Researcher: The target is a response regulator from Eubacteriales, or possibly one domain of it.

Target sequence: MKIAISANQEDAKLLRRLVLDYCTEYNYYPNIELFENRERIIQSMMKISYEIVIVAIDRAKGMEAVKHIHLRNPKANIIWFSDDEDFAGFAFENGVKQFALRPISKEKLEEGLQCSGIMPERSNLCSVHLKG

The starting design is a 93-residue minibinder: SEKKLKKFYEELLEDIEVLAKVDPKLSAKLAEAATKAYNGDTSEGEKLAKEMLEYRKELAGVKTNDAYGIRYVIKRFIQFVSLAKFGTPAKVN

Modelled complex:
């Protein structure tokens, strides 16, 4: 299983730690790649199929990144942390598995991973939610 | 504060640049008005903000990626002009 994280260095390190903690608890051992540059993740997606893409990029640049990621691989499960709830409709229209507002938290990320198919036995309903 | 205004201005220009690929004429118009407002002349920004509020209402409920982007950038522009003029951002739904 391959997971991409597109975020600044601080957020990417936090997200990687939270993903590893959750996944190892359930005996998943993902390959996690960090991308601080949007263009590098798109270039990597030309060669690598990520099952999960976590985006933590604020403002319109985040919307643009999600748009390009979804266009490149519509099957990728996108988990998106943003600063503005106005992007929730866009997330829904672009097949985002989970849209959440900052701050990034363990609970919000774990819900996104579950919605993306990393779960014990029974799937929970996945939707675009405003997370406060 | 001037630091808050400068940070907002820089972020707004970045957002407007995303719009440049969608509607380059609108992007240029917003950028010009935003820069004048940042430099102390909000008159064009105020006039444009009224026009853009009406345009944003016309786009309400439109579910295209372009419409989401345009509505978002217009919201940020209006908030910035209010901050530049009054010291506080306007509320935009």
């Amino acid at each position: 299983m391959k997971i991409a994280i597109s975020a600044n260095q601080e957020d990417a390190k936090l997200l990687r730690r939270l993903v590893l903690d959750y996944c190892t608890e359930y005996n998943y051992y993902p390959n996690i790649e960090l991308f601080e540059n949007r263009e590098r993740i798109i270039q990597s997606m030309m060669k690598i199929s990520y099952e999960i893409v976590i985006v933590a990029i604020d403002r319109a640049k985040g919307m643009e990144a999600v748009k390009h990621i979804h266009l490149r691989n519509p099957k990728a499960n996108i988990i998106w942390f943003s600063d503005d709830e106005d992007f929730a409709g866009f997330a829904f229209e672009n097949g985002v598995k989970q849209f959440a507002l900052r701050p990034i938290s363990k609970e919000k990320l774990e819900e996104g991973l579950q919605c993306s198919g990393i779960m014990p036995e029974r799937s929970n309903l996945c939707s675009v939610h405003l997370k406060g | 504060s001037e630091k808050k205004l400068k940070k907002f201005y820089e972020e707004l220009l970045e957002d407007i640049e995303v719009l440049a690929k969608v509607d380059p004429k609108l992007s240029a118009k917003l950028a010009e008005a935003a820069t004048k407002a940042y430099n102390g002349d909000t008159s064009e920004g105020e006039k444009l903000a009224k026009e853009m509020l009406e345009y944003r209402k016309e786009l309400a409920g439109v579910k295209t990626n372009d419409a989401y982007g345009i509505r978002y950038v217009i919201k940020r522009f209006i908030q910035f002009v209010s901050l530049a003029k009054f010291g506080t951002p306007a509320k935009v739904n």

Where does it sit?

Modeller: On a mostly helical patch of the target. One side offers Arg59, Ala60, Lys61 and Glu64, met chiefly by the binder's first helix. The other offers acidic Asp84 and Asp86, aromatic Phe87 and Phe90, and Glu93 and Asn94, met chiefly by its fourth helix. Structures and binding changes alike are computed here, not measured. Each mutant is compared with the template, meaning the best design so far.

Researcher: I'm tempted to drop N65D/A90K from the panel. Would that mean missing a better binder?

Modeller: Yes, keep it; it is predicted to bind better and becomes the template. Asp65, in the fourth helix, retains the asparagine's contact with target Phe90 and hydrogen bond to Asn94, but stops packing against Lys67. Its negative charge may suit that nearby lysine, though the contacts show no gain. Binder position 90, in a loop, makes no lasting contact either way.

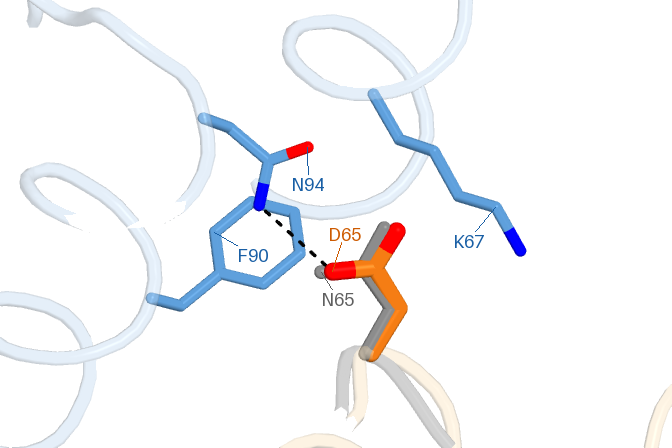
N65D with target Lys67, Phe90 and Asn94, showing the old side chain in gray, the new in orange and target residues in blue. Each close-up shows one of several predicted models, with close polar atoms joined by dashes; the text follows the consensus of the predictions, so the two can differ.

Researcher: Quick question: does K21Y/Y72W make the binder bind the target better?

Modeller: No, predicted binding is far worse. In the first helix, Tyr21 gives up the lysine's salt bridge to target Glu64. In the fourth, Trp72 keeps the tyrosine's contacts with target Arg59, Ala60, Asp84 and Phe87 and adds a hydrogen bond to Asp84. The lost bridge or an awkward fit of the larger ring could be responsible.

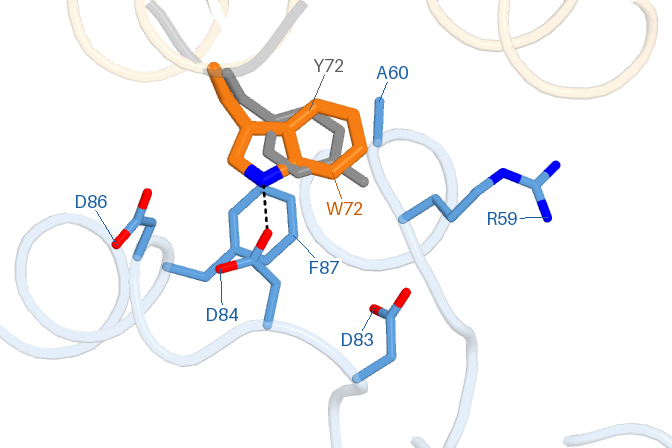
Y72W with target Arg59, Ala60, Asp84 and Phe87.

Researcher: Up, down, or flat: binding after V18I/D65E?

Modeller: Down, in the model. Ile18, in the first helix, touches target Ala60, Lys61 and Glu64 as valine does, but binder Glu14 stops packing against Lys61. Glu65 trades the hydrogen bond to target Asn94 for a salt bridge with Lys67. Both swaps add a carbon, perhaps where there is little room.

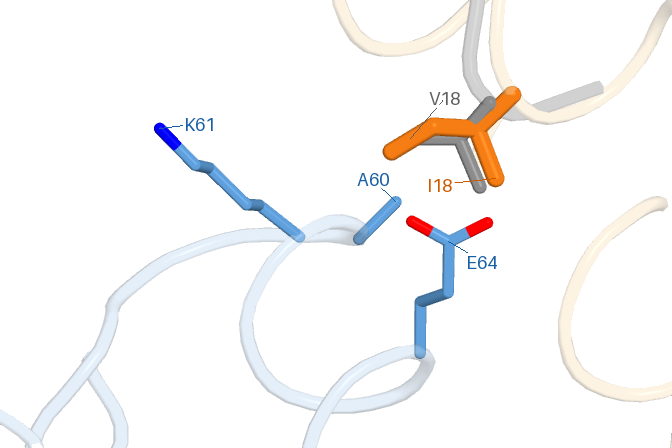
V18I with target Ala60, Lys61 and Glu64.

Researcher: Will the target be bound less tightly after V18Y/R56K?

Modeller: Yes, less tightly, by prediction. The bulky Tyr18 reaches target Met63 but loses Lys61. In the third helix, Lys56 fails to keep the arginine's salt bridge to target Asp86. The charge is unchanged, so arginine's reach and broad, hydrogen-bonding tip may be what that bridge needs.

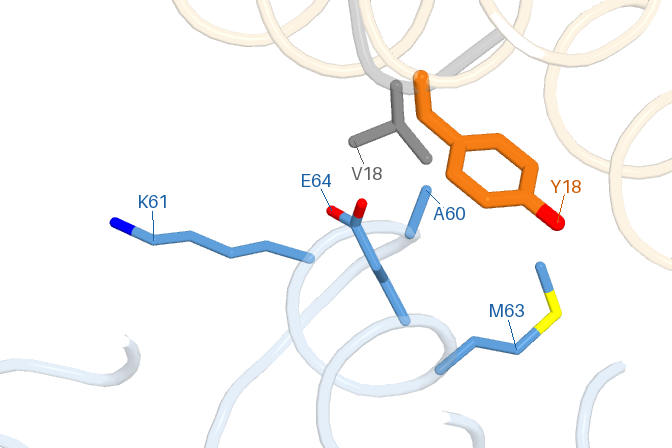
V18Y with target Ala60, Lys61, Met63 and Glu64.

Researcher: Would I miss a better binder by dropping D65R/R76A?

Modeller: No, drop it; computed binding declines. Arg65 packs against target Lys67, Phe90 and Asn94 and keeps the hydrogen bond, but it puts a positive charge beside a lysine. Position 76, in the fourth helix, only grazes target Arg59 before and after. Binder Glu14 also loses its salt bridge to Arg59.

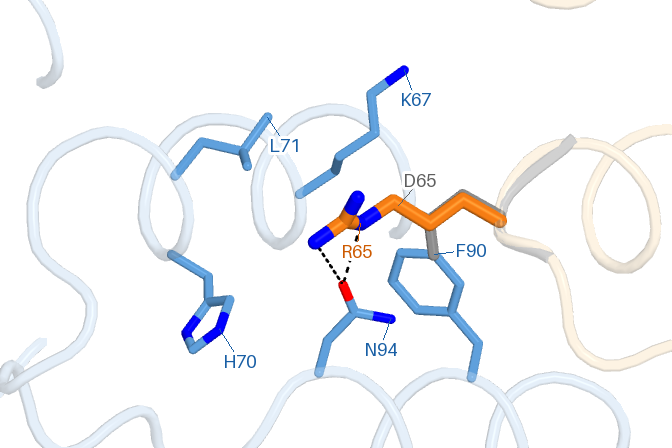
D65R with target Lys67, Phe90 and Asn94.

Researcher: Does S43E/S82P improve binding?

Modeller: Yes, predicted binding goes up, and both swaps join the template. Neither position 43, in the third helix, nor 82, in the fourth, holds a contact with the target before or after. An effect on the binder's own shape is possible, but the contacts don't explain the gain.

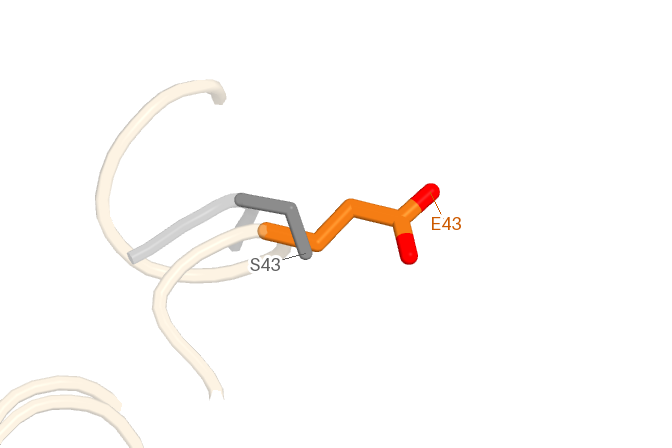
S43E, with no target residue close enough to be drawn.

Researcher: Up, down, or flat after K21Y/K75S?

Modeller: Sharply down, in the prediction. Tyr21 loses the bridge to target Glu64. Binder Lys75, in the fourth helix, bridges both Asp84 and Asp86 on the target, and the short, neutral serine reaches neither. Binder Arg56 lets go of Asp86 too, so that acidic pair loses both of its positive partners.

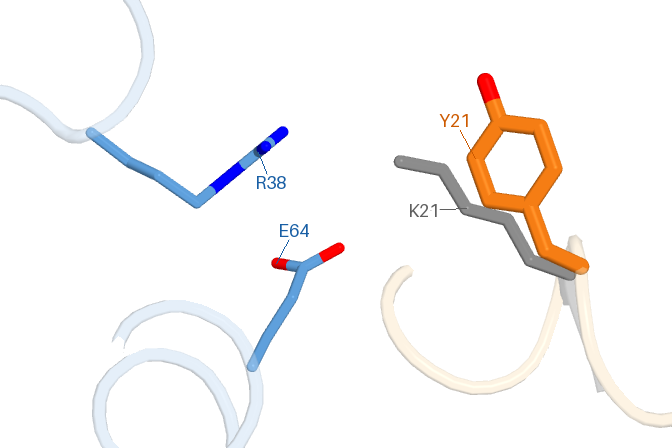
K21Y with target Arg38 and Glu64.

Researcher: Will the target be held less tightly after E14L/K21F?

Modeller: Yes, the model expects a looser hold. Glu14, in the first helix, forms salt bridges with target Arg59 and Lys61, whereas leucine just brushes Lys61. Phe21 leaves target Glu64, and binder Asp15 loses a salt bridge to Arg59. Hydrophobic side chains seem poor replacements along this charged edge.

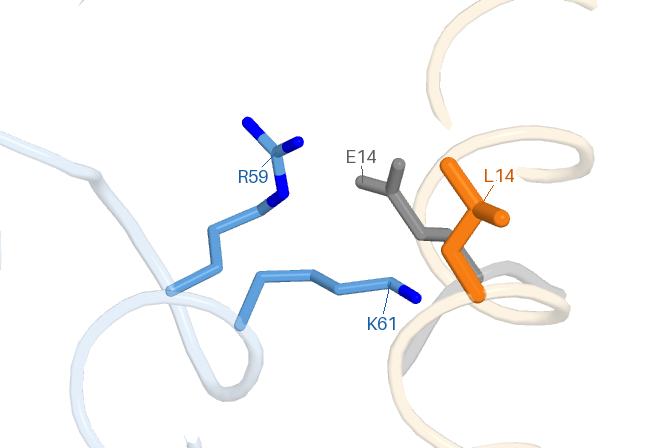
E14L with target Arg59 and Lys61.

Researcher: I'm tempted to drop V18T/K75I. Would I miss a better binder?

Modeller: No, it is predicted to bind far worse. The model cannot place this mutant reliably, so its new contacts are unknown. Threonine brings a hydroxyl to where binder Val18 packs against target Ala60, and isoleucine has no charge to offer Asp84 and Asp86. Either could hurt.

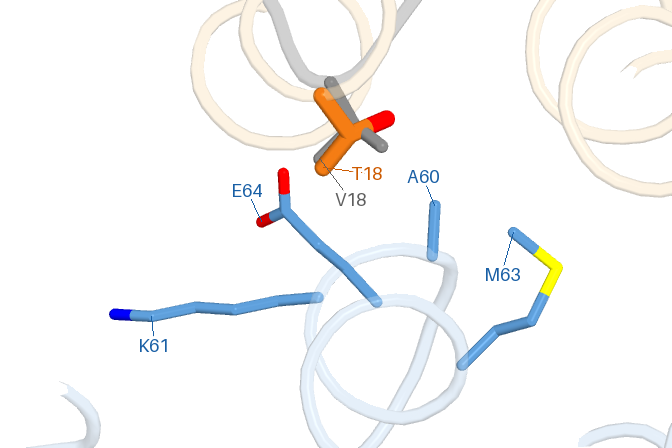
V18T with target Ala60, Lys61, Met63 and Glu64.

Researcher: Does E14H/Y68F make it bind better?

Modeller: No, modelled binding is much weaker. His14 holds neither of the glutamate's bridges to target Arg59 and Lys61, and binder Asp15 again loses its bridge to Arg59. Phe68, in the fourth helix, lies against target Gly89, Phe90 and Glu93 just as tyrosine does. The visible damage is in the charge pairs, though the missing hydroxyl may matter too.

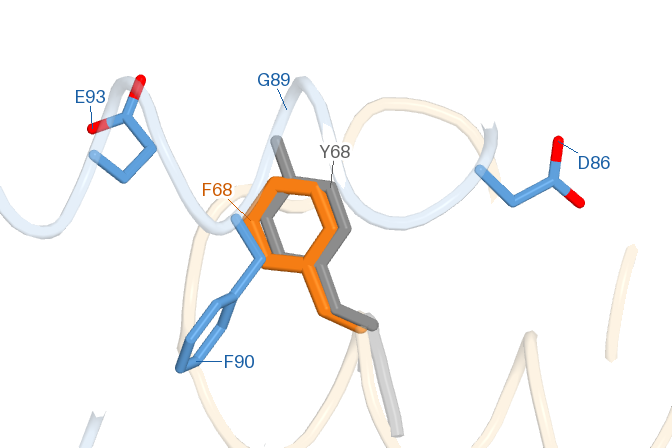
Y68F with target Gly89, Phe90 and Glu93.

Researcher: Which way does binding go after E11R/Y72G?

Modeller: Far down, as computed. In the first helix, Arg11 replaces a salt bridge to target Arg59 with two positive charges side by side. Gly72 has no ring to fill the space among target Arg59, Ala60, Asp84 and Phe87, and keeps only a faint touch on Phe87. Binder Glu14 and Val18 stop packing against Lys61, and Asp15 loses its hydrogen bond to Ala60's backbone.

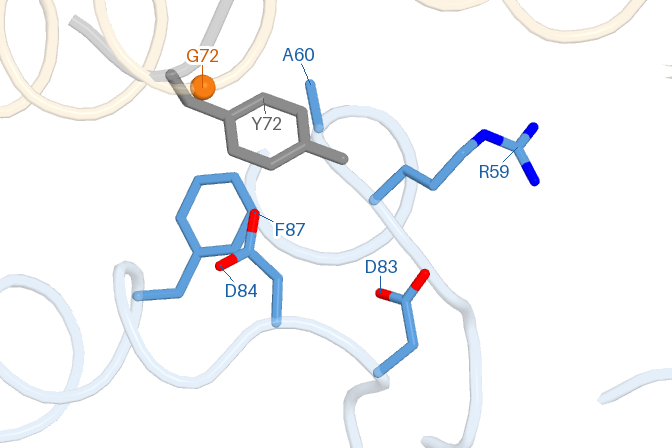
Y72G with target Arg59, Ala60, Asp84 and Phe87.

Researcher: Will the target be bound less tightly after Y68F/Y72S?

Modeller: Yes, much less tightly, the model predicts. Phe68 again keeps its contacts. Ser72 hydrogen-bonds to target Asp84 and touches Phe87, but leaves Arg59 and Ala60. Binder Arg76 now presses against Arg59, a like charge, and Asp15 again loses its backbone hydrogen bond. A small polar group apparently cannot stand in for the ring.

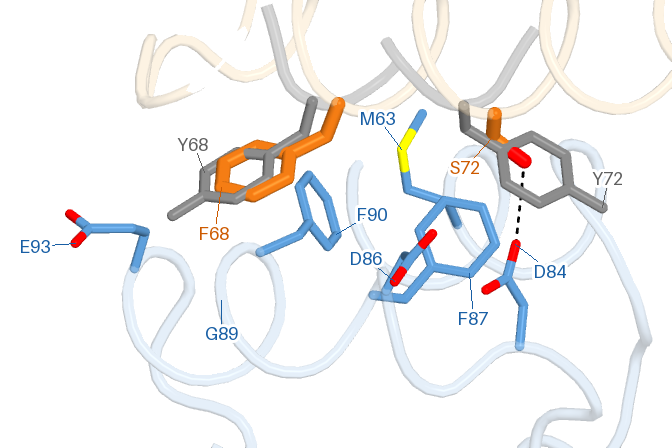
Y68F/Y72S with target Asp84, Phe87, Gly89, Phe90 and Glu93.

Researcher: If I drop K21I/K75E, do I lose a better binder?

Modeller: No, predicted binding falls steeply, and there is no trustworthy docked arrangement to inspect. Isoleucine cannot form the bridge to target Glu64, and Glu75 would present a negative charge to Asp84 and Asp86, so repulsion is a plausible cause.

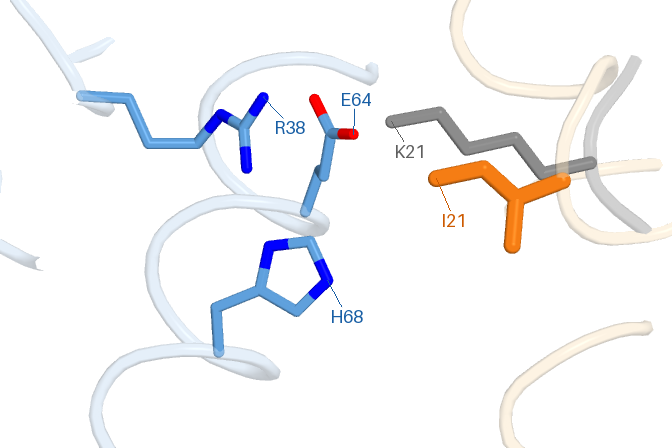
K21I with target Arg38, Glu64 and His68.

Researcher: Does K21G/D65S improve binding?

Modeller: No, computed binding stays about the same, and the template stands. Gly21 loses the bridge to target Glu64, but also removes a positive charge near Arg38. Ser65 packs against target Lys67 and Phe90 without the Asn94 hydrogen bond, while the binder's loop residue Lys63 gains a salt bridge to Glu93. Gains may offset losses, or Lys21 may matter less than the earlier mutants suggest.

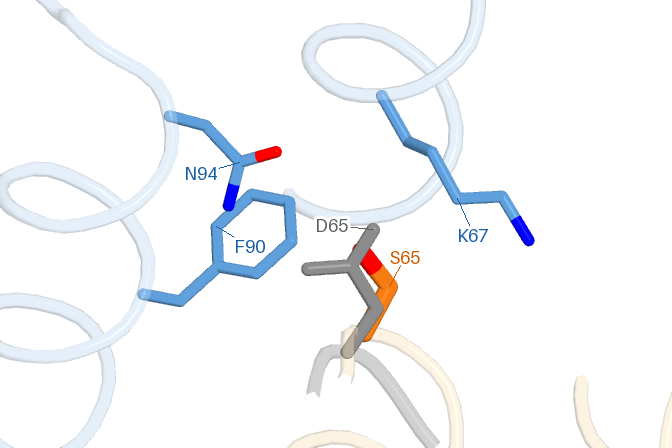
D65S with target Lys67, Phe90 and Asn94.

Researcher: Up, down, or flat: V18Q/Y72R?

Modeller: Down a long way, by prediction, with the binder's placement too uncertain to read contacts. Glutamine puts a longer, polar side chain in valine's spot by target Ala60. Arg72 gives up the aromatic ring and would bring positive charge toward target Arg59.

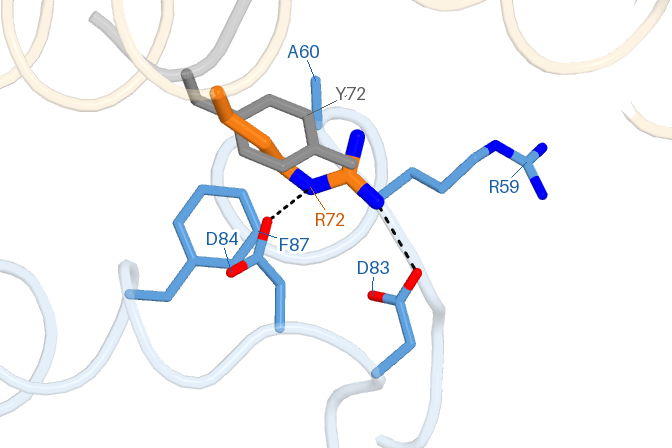
Y72R with target Arg59, Ala60, Asp84 and Phe87.

Researcher: Will the hold on the target loosen after D65E/D66F?

Modeller: Yes, it is expected to loosen. Glu65 again swaps the hydrogen bond to target Asn94 for a bridge to Lys67. Next door, Phe66 loses the aspartate's slight contact with Lys67. Binder Lys63 gains its bridge to Glu93, but added salt bridges evidently don't guarantee improvement. Both Glu65 mutants decline, hinting that a shorter side chain fits better.

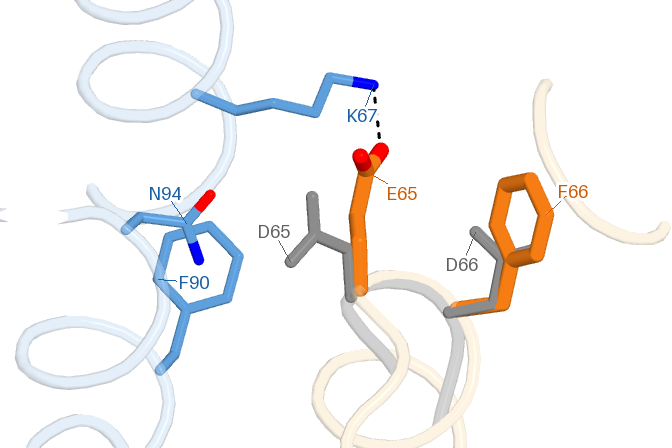
D65E/D66F with target Lys67, Phe90 and Asn94.

Researcher: I'm tempted to drop G69L/L83F. Would that mean missing a better binder?

Modeller: Yes, keep it; it binds better in the model and becomes the template. In the fourth helix, Gly69 hardly touches target Met63, while leucine packs against it, a natural pairing of hydrophobic side chains. Binder position 83 stays clear of the target, and Asp15 loses its bridge to Arg59. The new packing is the likelier cause, though neither swap appears alone.

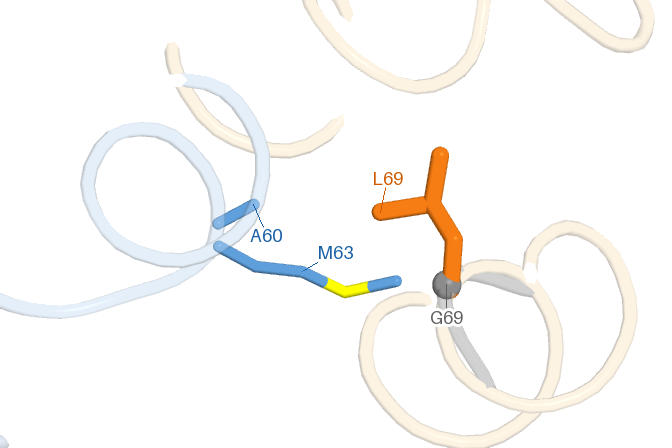
G69L with target Ala60 and Met63.

Researcher: Does E11Y/L69I make it bind better?

Modeller: No, predicted binding is about level, so the template stays. Ile69 packs against target Met63 as leucine does, and binder Tyr72 now reaches it too. Tyr11 still lies against target Arg59 but has no salt bridge, so packing may partly substitute for charge there. Binder Asp15 stops packing against Arg59, and Lys75 against Asp86.

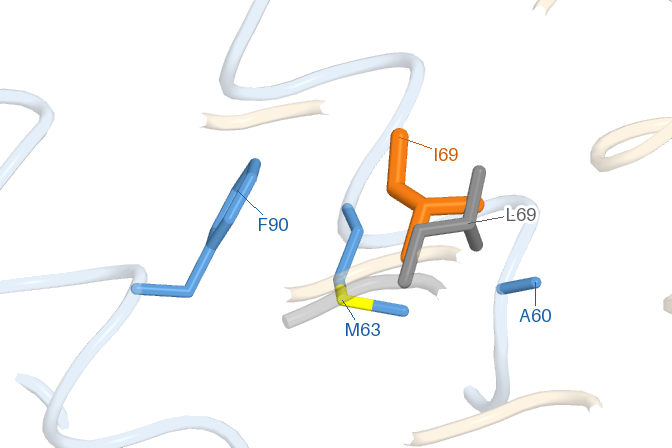
L69I with target Ala60, Met63 and Phe90.

Researcher: Up, down, or flat after R56K/K75E?

Modeller: Far down, in the prediction. Lys56 again misses target Asp86, and Glu75 loses the bridges to Asp84 and Asp86, which probably repel it. Binder Asp15 regains its bridge to Arg59, without rescuing the mutant.

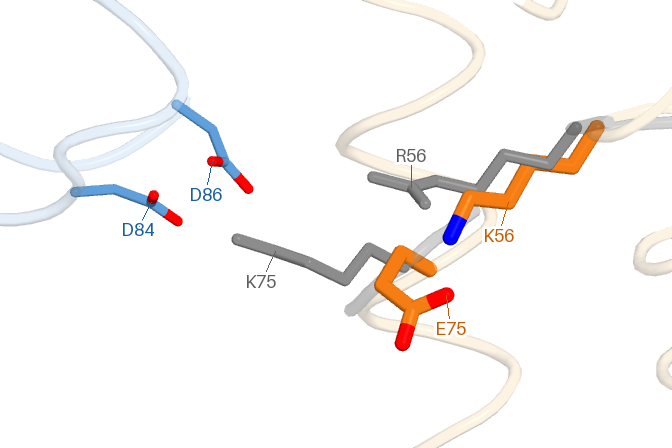
R56K/K75E with target Asp84 and Asp86.

Researcher: Which design is best overall?

Modeller: The one carrying S43E/N65D/G69L/S82P/L83F/A90K. It is predicted to bind far better than the start, with a confidently modelled interface in which binder Asp65 both bridges target Lys67 and hydrogen-bonds to Asn94.

Final sequence: SEKKLKKFYEELLEDIEVLAKVDPKLSAKLAEAATKAYNGDTEEGEKLAKEMLEYRKELAGVKTDDAYLIRYVIKRFIQFVPFAKFGTPKKVN

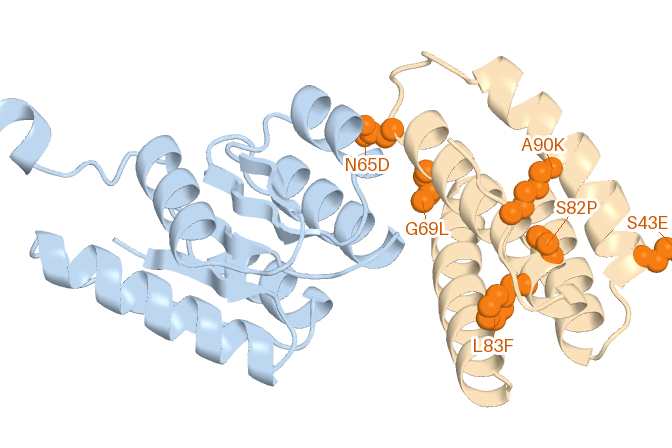
The final complex, with the target pale blue, the binder pale orange and side chains that differ from the start as orange spheres.

Researcher: So what does this target want from a binder?

Modeller: The swaps come in pairs, so single positions are inferences, but the predictions favor a packed center with matched charges around it. The center uses binder Tyr72 between target Arg59 and Phe87, Tyr68 against Gly89 and Phe90, compact Val18 by Ala60, and leucine or isoleucine at 69 against Met63.

Around it, they favor binder Lys75 and Arg56 facing target Asp84 and Asp86, and Glu11, Glu14 and Asp15 facing the basic stretch from Arg59 to Lys61. Position 65 suits a short polar side chain, such as aspartate, near target Lys67 and Asn94. Lys21 and the charge at 11 look more negotiable.

The predictions argue against removing or reversing the charge at 75, replacing Tyr72, losing the acid at 14, putting larger or polar side chains at 18, and lengthening the side chain at 65.